Q: The target is a DUF4164 domain-containing protein from Alphaproteobacteria, possibly just one domain of it: MSLSPHDFNLRNHCRSLRTEMAGVRSDLSRLETERSDLRQEWERITSERHDGATGDRLEAIKAEQGRLRGRINVSETLIRQANERLKALTNDWDISGCNRA

The starting binder is a nanobody: QVQLVESGGGLVRPGGSLRLSCAASGSGFRDYMLGWYRQAPGKQRELVARIGTLGITKYADSVKGRFTISRDNAKNAVYLQMNSLKPEDTAVYYCNAIDIWDTDGDYWGQGTQVTVSS

Predicted structure:
């Protein structure tokens, strides 16, 4: 015996939301790990600069600081976008009544 | 543009404790690498403690186990808890901030005097 058309459609919608939300949460975990790694590397080379690096090493550090800053900025943007998506999916989940499942 | 203001210095007897605070003005505090440095008369300024944006800390060997650096991003503040103070800790203590987003962002406070004496 099958569900009513309405109950079947709601069940499919909630399952789709659950799947996409899990994917976005996985992406966030990966992105947050990448952001942490980038920030740690920036802190490491910045500490070396602050501890008195000179000459060619200093110029290399400055260049790498710039590259890391760019990558950190991209990671922050992607994390923000993923959080916005998760918020939208959560709102749809709540409005649809999927919590009742 | 960052302004840093230290407080909490003073005169204390050997074995005593002090807690230094550094308040930062402006936005972006969570993106600062923060540190405490000290300079005694006739000596070069030296690192005491550093704390990164993720809370990773580094200490000078002379203060390990006695001093603790911490940060509170909600209050825009960094702290140095100084325990078991020795006369050798006598110095002006400076707060330092380095901003990820500012190529030349190396900011210093005006300093707070710590004197450890009988």
């Amino acid at each position: 015996m099958s569900l009513s058309p309405h109950d079947f459609n709601l069940r499919n919608h909630c399952r789709s939301l659950r799947t996409e939300m899990a994917g976005v949460r996985s992406d966030l975990s990966r992105l947050e790990t990448e952001r942490s790694d980038l920030r740690q590397e920036w802190e490491r080379i910045t500490s070396e600069r602050h501890d008195g690096a000179t000459g060619d090493r200093l110029e290399a550090i400055k260049a790498e600081q710039g590259r890391l800053r760019g990558r950190i900025n991209v990671s922050e943007t992607l994390i923000r976008q993923a959080n916005e998506r998760l918020k939208a999916l959560t709102n749809d989940w709540d409005i649809s009544g999927c919590n009742r499942a | 543009q960052v302004q840093l203001v230290e407080s909490g210095g003073g005169l204390v007897r050997p074995g005593g404790s002090l807690r230094l605070s550094c308040a930062a003005s402006g936005s972006g505090f969570r993106d600062y690498m923060l540190g405490w440095y000290r300079q005694a008369p006739g000596k070069q300024r030296e690192l005491v403690a550093r704390i990164g944006t993720l809370g990773i800390t580094k200490y000078a060997d002379s203060v390990k186990g006695r001093f603790t650096i911490s940060r509170d991003n909600a209050k825009n503040a960094v702290y140095l808890q100084m325990n078991s103070l020795k006369p050798e800790d006598t110095a002006v203590y400076y707060c330092n901030a380095i901003d990820i987003w500012d190529t030349d962002g190396d900011y210093w406070g005006q300093g707070t005097q710590v004197t450890v004496s009988s």

With each chain numbered sequentially, rather than by an antibody scheme, how does the binder sit?

A: It lies against target helices. In the binder's CDR1, D31 forms a salt bridge with target R39, and M33 rests on W42, E43 and T46. In CDR2, R50 and K58 pair with target D51, T53 hydrogen-bonds to E43, and L54 and I56 lie near Q40. In CDR3, I98 and I100 flank target W42, while W101 covers R69, I72 and N73. Framework residues Y37 and W108 meet target H50.

All structures and binding changes here are computational predictions, not observations. Each step mutates the binder and is compared with the incumbent, the best design so far.

Q: Is D31T expected to enhance or reduce affinity?

A: It is expected to reduce it, so the starting design stays. Threonine cannot replace the CDR1 aspartate's salt bridge to target R39, and the binder can no longer be placed reliably. That charge pair probably helps anchor it.

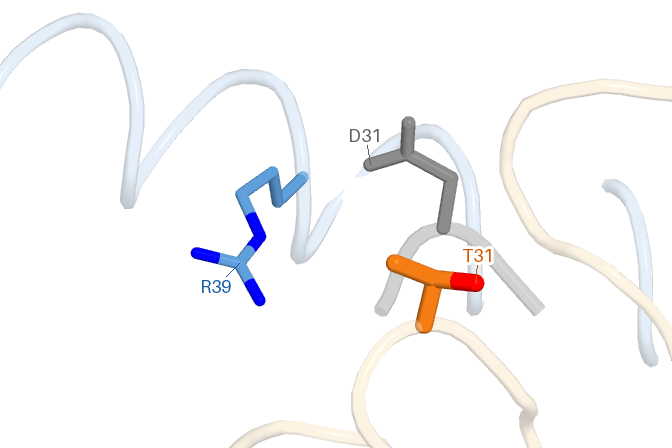
D31T beside target R39, with the old side chain gray, the new one orange and target residues blue. Throughout, dashed lines are the polar contacts of just the one model drawn; some don't hold up in repeat predictions, and the text doesn't count them.

Q: Might the L54W and D99F variant be expected to bind more poorly?

A: Yes, poorer binding is expected, and both are discarded. Leucine 54 lies against target S36, R39 and Q40, whereas tryptophan meets R39, W42 and E43 in a shifted pose. F99 loses the aspartate's faint touch on W42. Despite new contacts elsewhere, the D31 salt bridge and I98's packing against W42 and T46 disappear. Added bulk may displace the binder, though neither mutation is isolated.

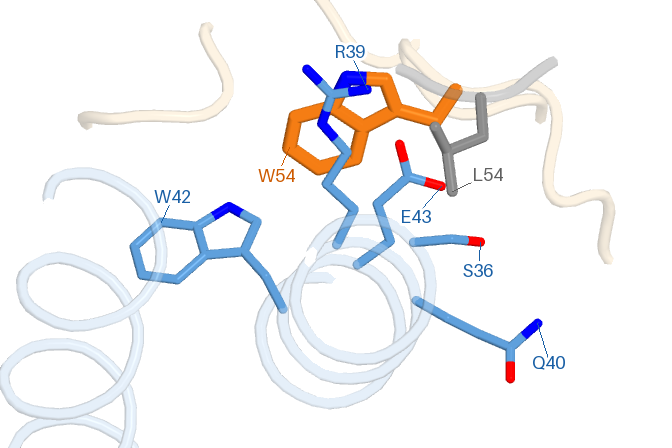
L54W with target S36, R39, Q40, W42 and E43.

Q: Describe the change in predicted affinity from M33R, N96I and I100P.

A: It falls sharply, and the incumbent stays. No dependable binding arrangement emerges. N96 only grazes target H50, but M33 and I100 both bear on W42. Arginine brings charge to that patch, and proline constrains a backbone that hydrogen-bonds to target R69. Either could be costly.

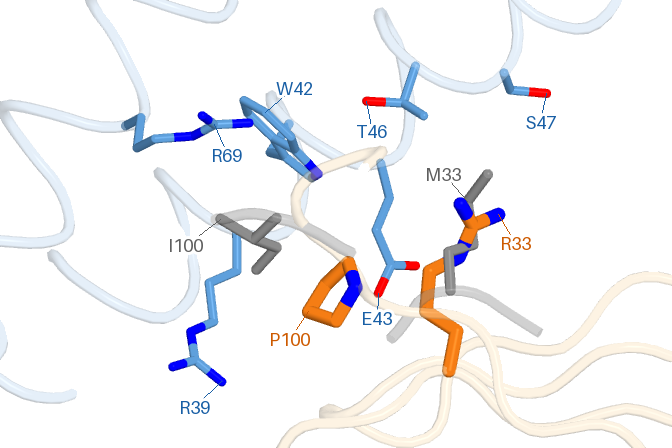
M33R and I100P with target R39, W42, E43, T46, S47 and R69.

Q: Does the variant with L54Q, W101Y and D106S show enhanced predicted affinity?

A: No, it is diminished, so none is kept. Y101 hydrogen-bonds to target R39 and E76, and S106 to H50. However, tyrosine gives up tryptophan's packing against I72 and N73, and Q54 only skims the helix that leucine rests on. The new polar contacts apparently do not repay the lost packing.

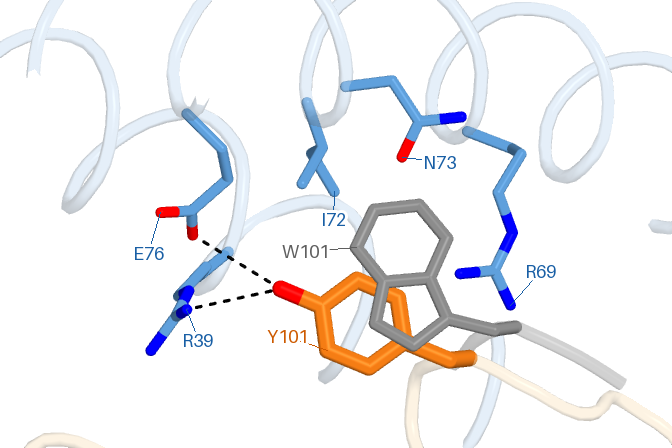
W101Y with target R39, R69, I72, N73 and E76.

Q: I'm tempted to drop T103Q from the panel. Would that mean missing a better binder?

A: Yes, keep it; it is predicted to bind better and becomes the incumbent. This CDR3 threonine hardly reaches target R49 and R69. Glutamine hydrogen-bonds to Q65 and R69, probably because its longer side chain carries an amide across the gap.

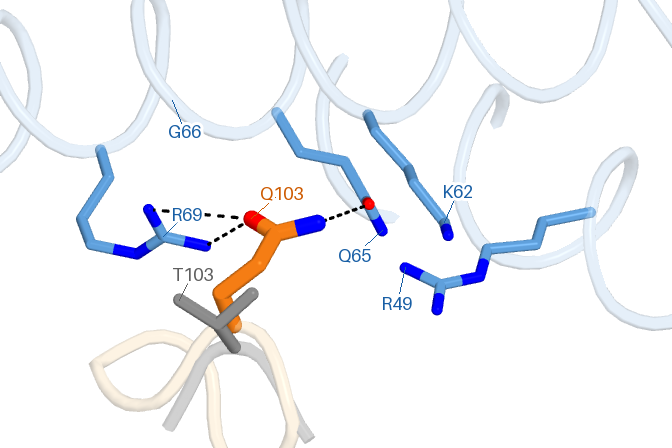
T103Q with target R49, K62, Q65, G66 and R69.

Q: Is D99Y expected to be affinity-enhancing or affinity-reducing?

A: Strongly reducing, so it is set aside. The aspartate brushes target W42, while tyrosine finds no lasting partner. Elsewhere, the binder loses D31's bridge to R39, M33's contact with W42 and L54's with S36, despite gains at T53 and I100. The effect looks indirect, perhaps through the shape of CDR3.

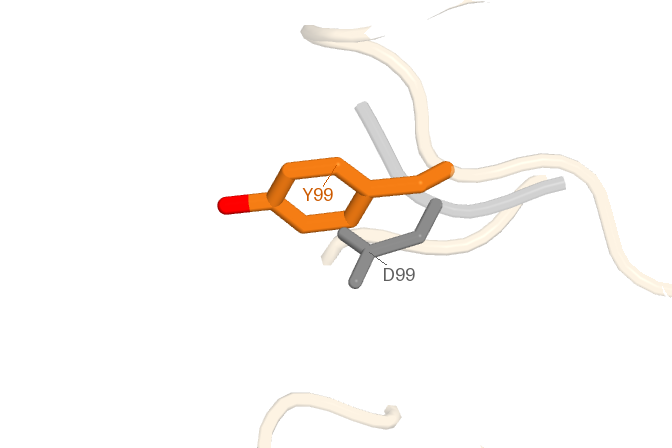
D99Y, with the old binder laid onto the new pose and no target residue near enough to draw.

Q: Might L54I, I100L and D106E together be expected to weaken binding?

A: No, this variant should bind better, and all three join T103Q in the incumbent. I54 keeps target S36 and R39, adding Q40 and a backbone hydrogen bond to E43. L100 lets go of R39 but retains W42, I72 and the backbone bond to R69. E106 preserves the incumbent's hydrogen bond to H50, and Q103 gains a backbone bond to R49. These conservative swaps may refine the fit, but the credit cannot be divided.

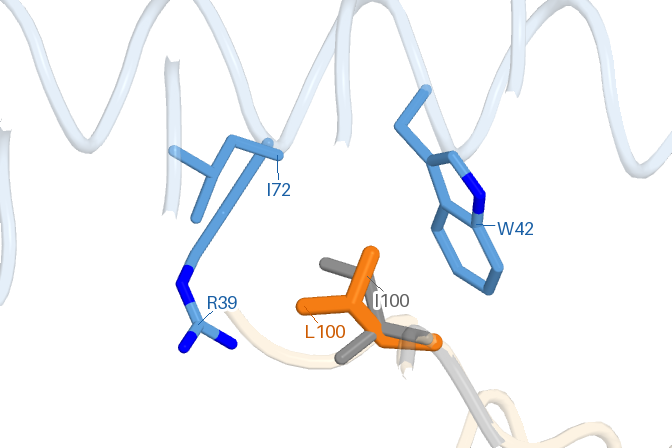
I100L with target R39, W42 and I72.

Q: What happens to predicted affinity with L100E and E106S?

A: It drops steeply, and neither is retained. The complex has no trustworthy predicted geometry. Glutamate puts a charge where leucine nestles against target W42 and I72, a plausible penalty, although shortening E106, the partner of target H50, may also matter.

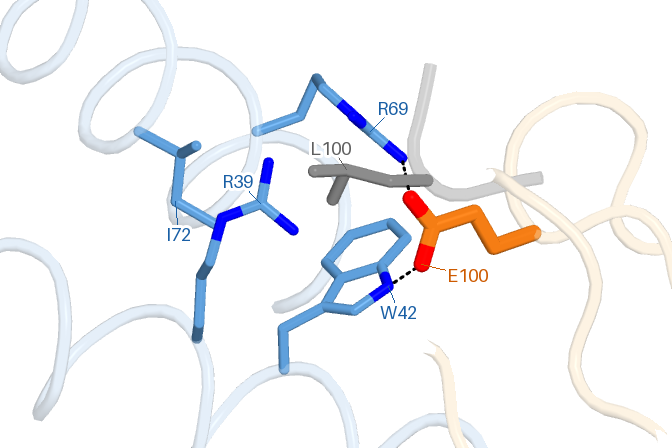
L100E with target R39, W42, R69 and I72.

Q: Is the D31S and Q103N variant predicted to outperform the incumbent?

A: No, it is far weaker in the prediction and is discarded. Its placement becomes uncertain. Serine removes the charge facing target R39, and asparagine may be too short for glutamine's bonds to Q65 and R69. Their separate costs are unknown.

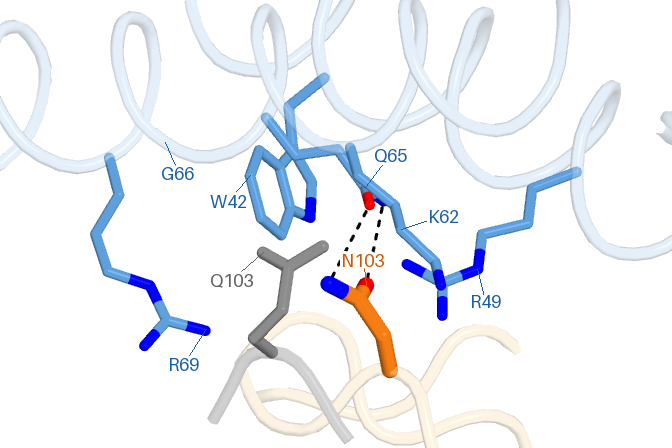
Q103N with target W42, R49, K62, Q65, G66 and R69.

Q: Would skipping the T53S, I98F and L100I combination mean missing a better binder?

A: No, drop it; predicted binding declines greatly. S53 keeps threonine's bonds to target E43 but loses R39. F98 retains T46 and H50 but loses W42, and I100 trades I72 and R69 for contacts around W42 and E43. The D31 bridge and much of M33's packing also go. Isoleucine serves at 100 in the starting design, so the combination may be the trouble.

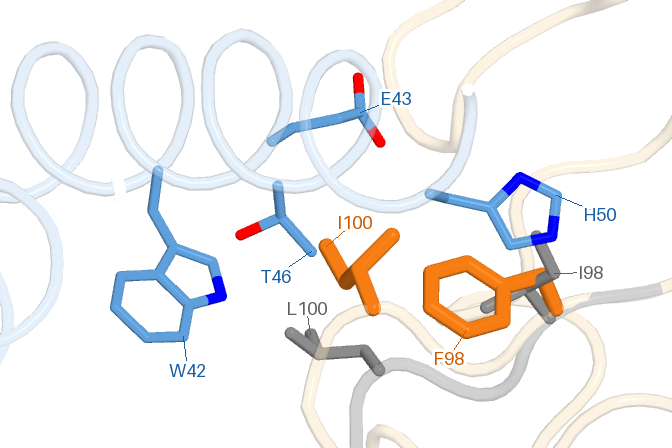
L100I and I98F with target W42, E43, T46 and H50, the old binder laid onto the new pose.

Q: Should N96Q with D99Y enhance or reduce affinity?

A: The pair is expected to enhance it, and both enter the incumbent. Q96 just reaches target H50, where asparagine has no stable contact. Y99 only brushes W42, like the aspartate, and Q103 gains packing against K62. These small changes do not clearly explain the gain. D99Y alone fares badly in an earlier background, so its effect seems to depend on the surrounding sequence.

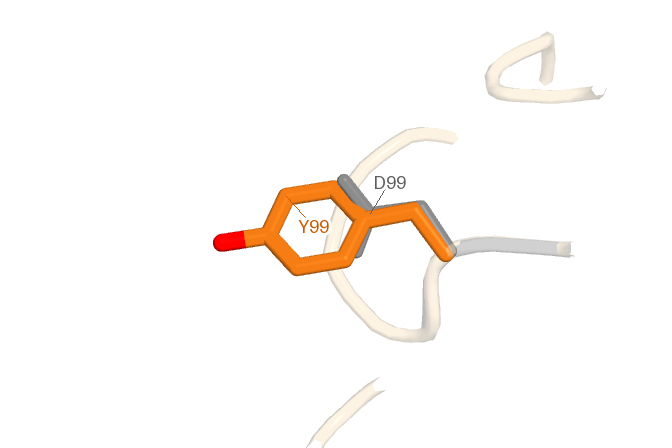
D99Y, with no target residue near enough to draw.

Q: Might L100Q be expected to bind more poorly?

A: Yes, much poorer binding is expected, so leucine stays. With glutamine, the binder has no credible placement. As the sole mutation, it suggests that the patch formed by target W42 and I72 needs a nonpolar partner.

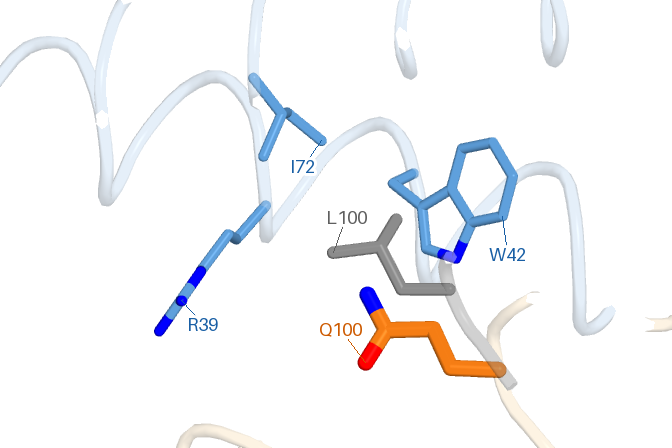
L100Q with target R39, W42 and I72.

Q: Describe the change in predicted affinity from L100N and D104A.

A: It falls a long way, leaving the incumbent in place. The docking is again unresolved. D104 has only a glancing contact with target R49, so losing leucine's packing against W42 and I72 is the likelier cause, though alanine's part is not separated.

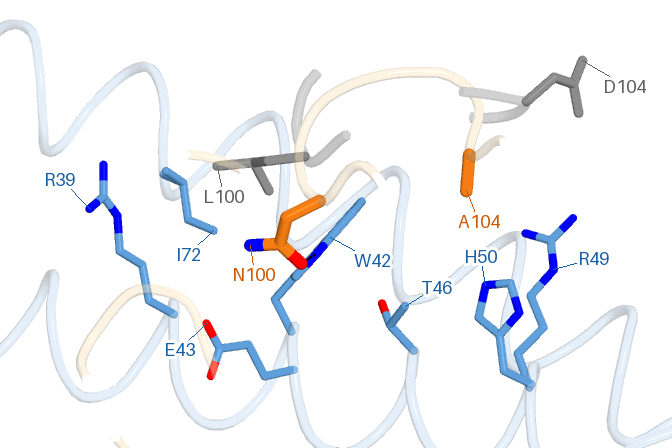
L100N and D104A with target R39, W42, E43, T46, R49, H50 and I72.

Q: Does I56S show enhanced predicted affinity over the incumbent?

A: No, it is comparable, and I56 stays. This CDR2 position exchanges packing against target Q40 for a hydrogen bond to E43, while binder R30 moves near the like-charged target R35. The gains and losses may roughly cancel.

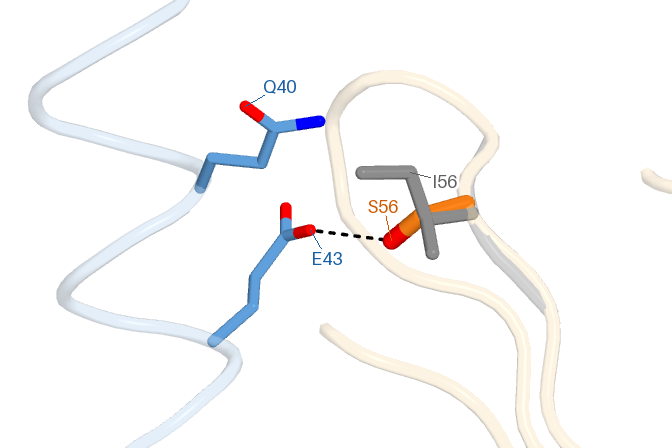
I56S with target Q40 and E43.

Q: If I leave out L100F, do I miss a better binder?

A: No, leave it out; predicted binding is far weaker. Phenylalanine keeps leucine's contacts and adds packing against target R69. Yet binder T53 loses its bond to R39, W101 loses I72, and Q103 loses Q65. The larger ring probably pushes other parts of the interface out of position.

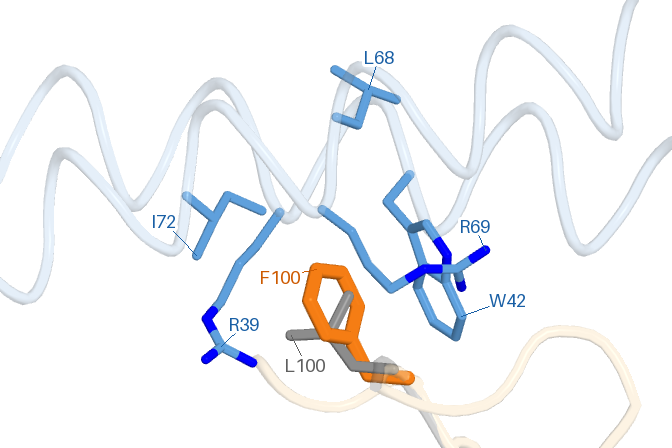
L100F with target R39, W42, L68, R69 and I72.

Q: Are R30Y, T53K and L100W together expected to raise or lower affinity?

A: They are expected to lower it greatly, and none is kept. Y30 loses arginine's slight contact with target R39. K53 lacks threonine's side-chain bonds to R39 and E43, and W100 leaves I72 and R69 for R39, W42 and E43. The salt bridges from binder D31 and R50 vanish, as does M33's contact with W42. Crowding at 100 is plausible but not isolated.

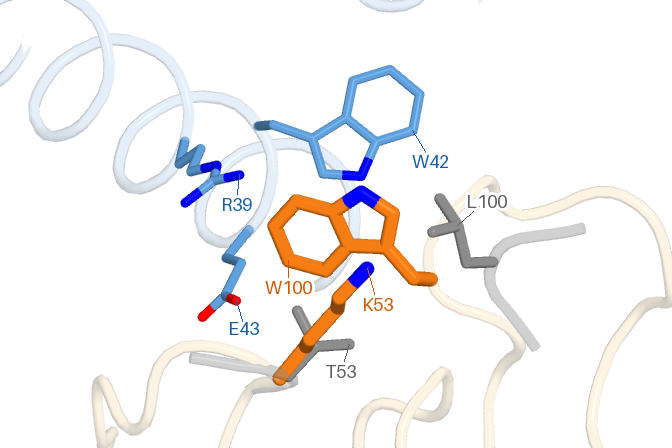
L100W and T53K with target R39, W42 and E43, the old binder laid onto the new pose.

Q: Which design comes out best overall?

A: The one carrying L54I, N96Q, D99Y, I100L, T103Q and D106E. It is predicted to bind far better than the start, with a confidently modelled interface.

Its sequence is: QVQLVESGGGLVRPGGSLRLSCAASGSGFRDYMLGWYRQAPGKQRELVARIGTIGITKYADSVKGRFTISRDNAKNAVYLQMNSLKPEDTAVYYCQAIYLWDQDGEYWGQGTQVTVSS

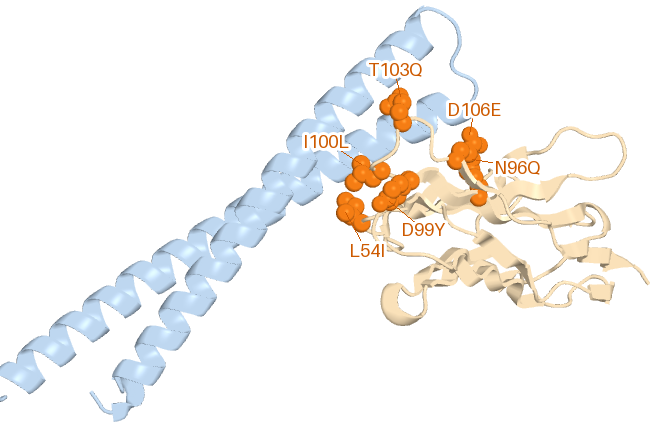
The final complex, with the target pale blue, the binder pale orange and side chains that differ from the start as orange spheres.

Q: What does this target want from a binder?

A: The predictions favor nonpolar packing around target W42, supplied by binder M33, I98 and L100, with W101 covering R69, I72 and N73. Position 100 appears to need a medium-sized aliphatic side chain: glutamine and phenylalanine each do much worse there.

Around that core, they favor an acid at binder 31 for target R39, and a glutamine at 103 to reach Q65 and R69. The best design also keeps R50 and K58 facing target D51, T53 bonding to R39 and E43, and an aliphatic residue at 54. Position 56 tolerates serine, while Y99 is favored only in the later background, alongside Q96.

They argue against removing the charge at 31, putting polar or bulky residues at 100, and accepting a new local contact that costs established ones elsewhere.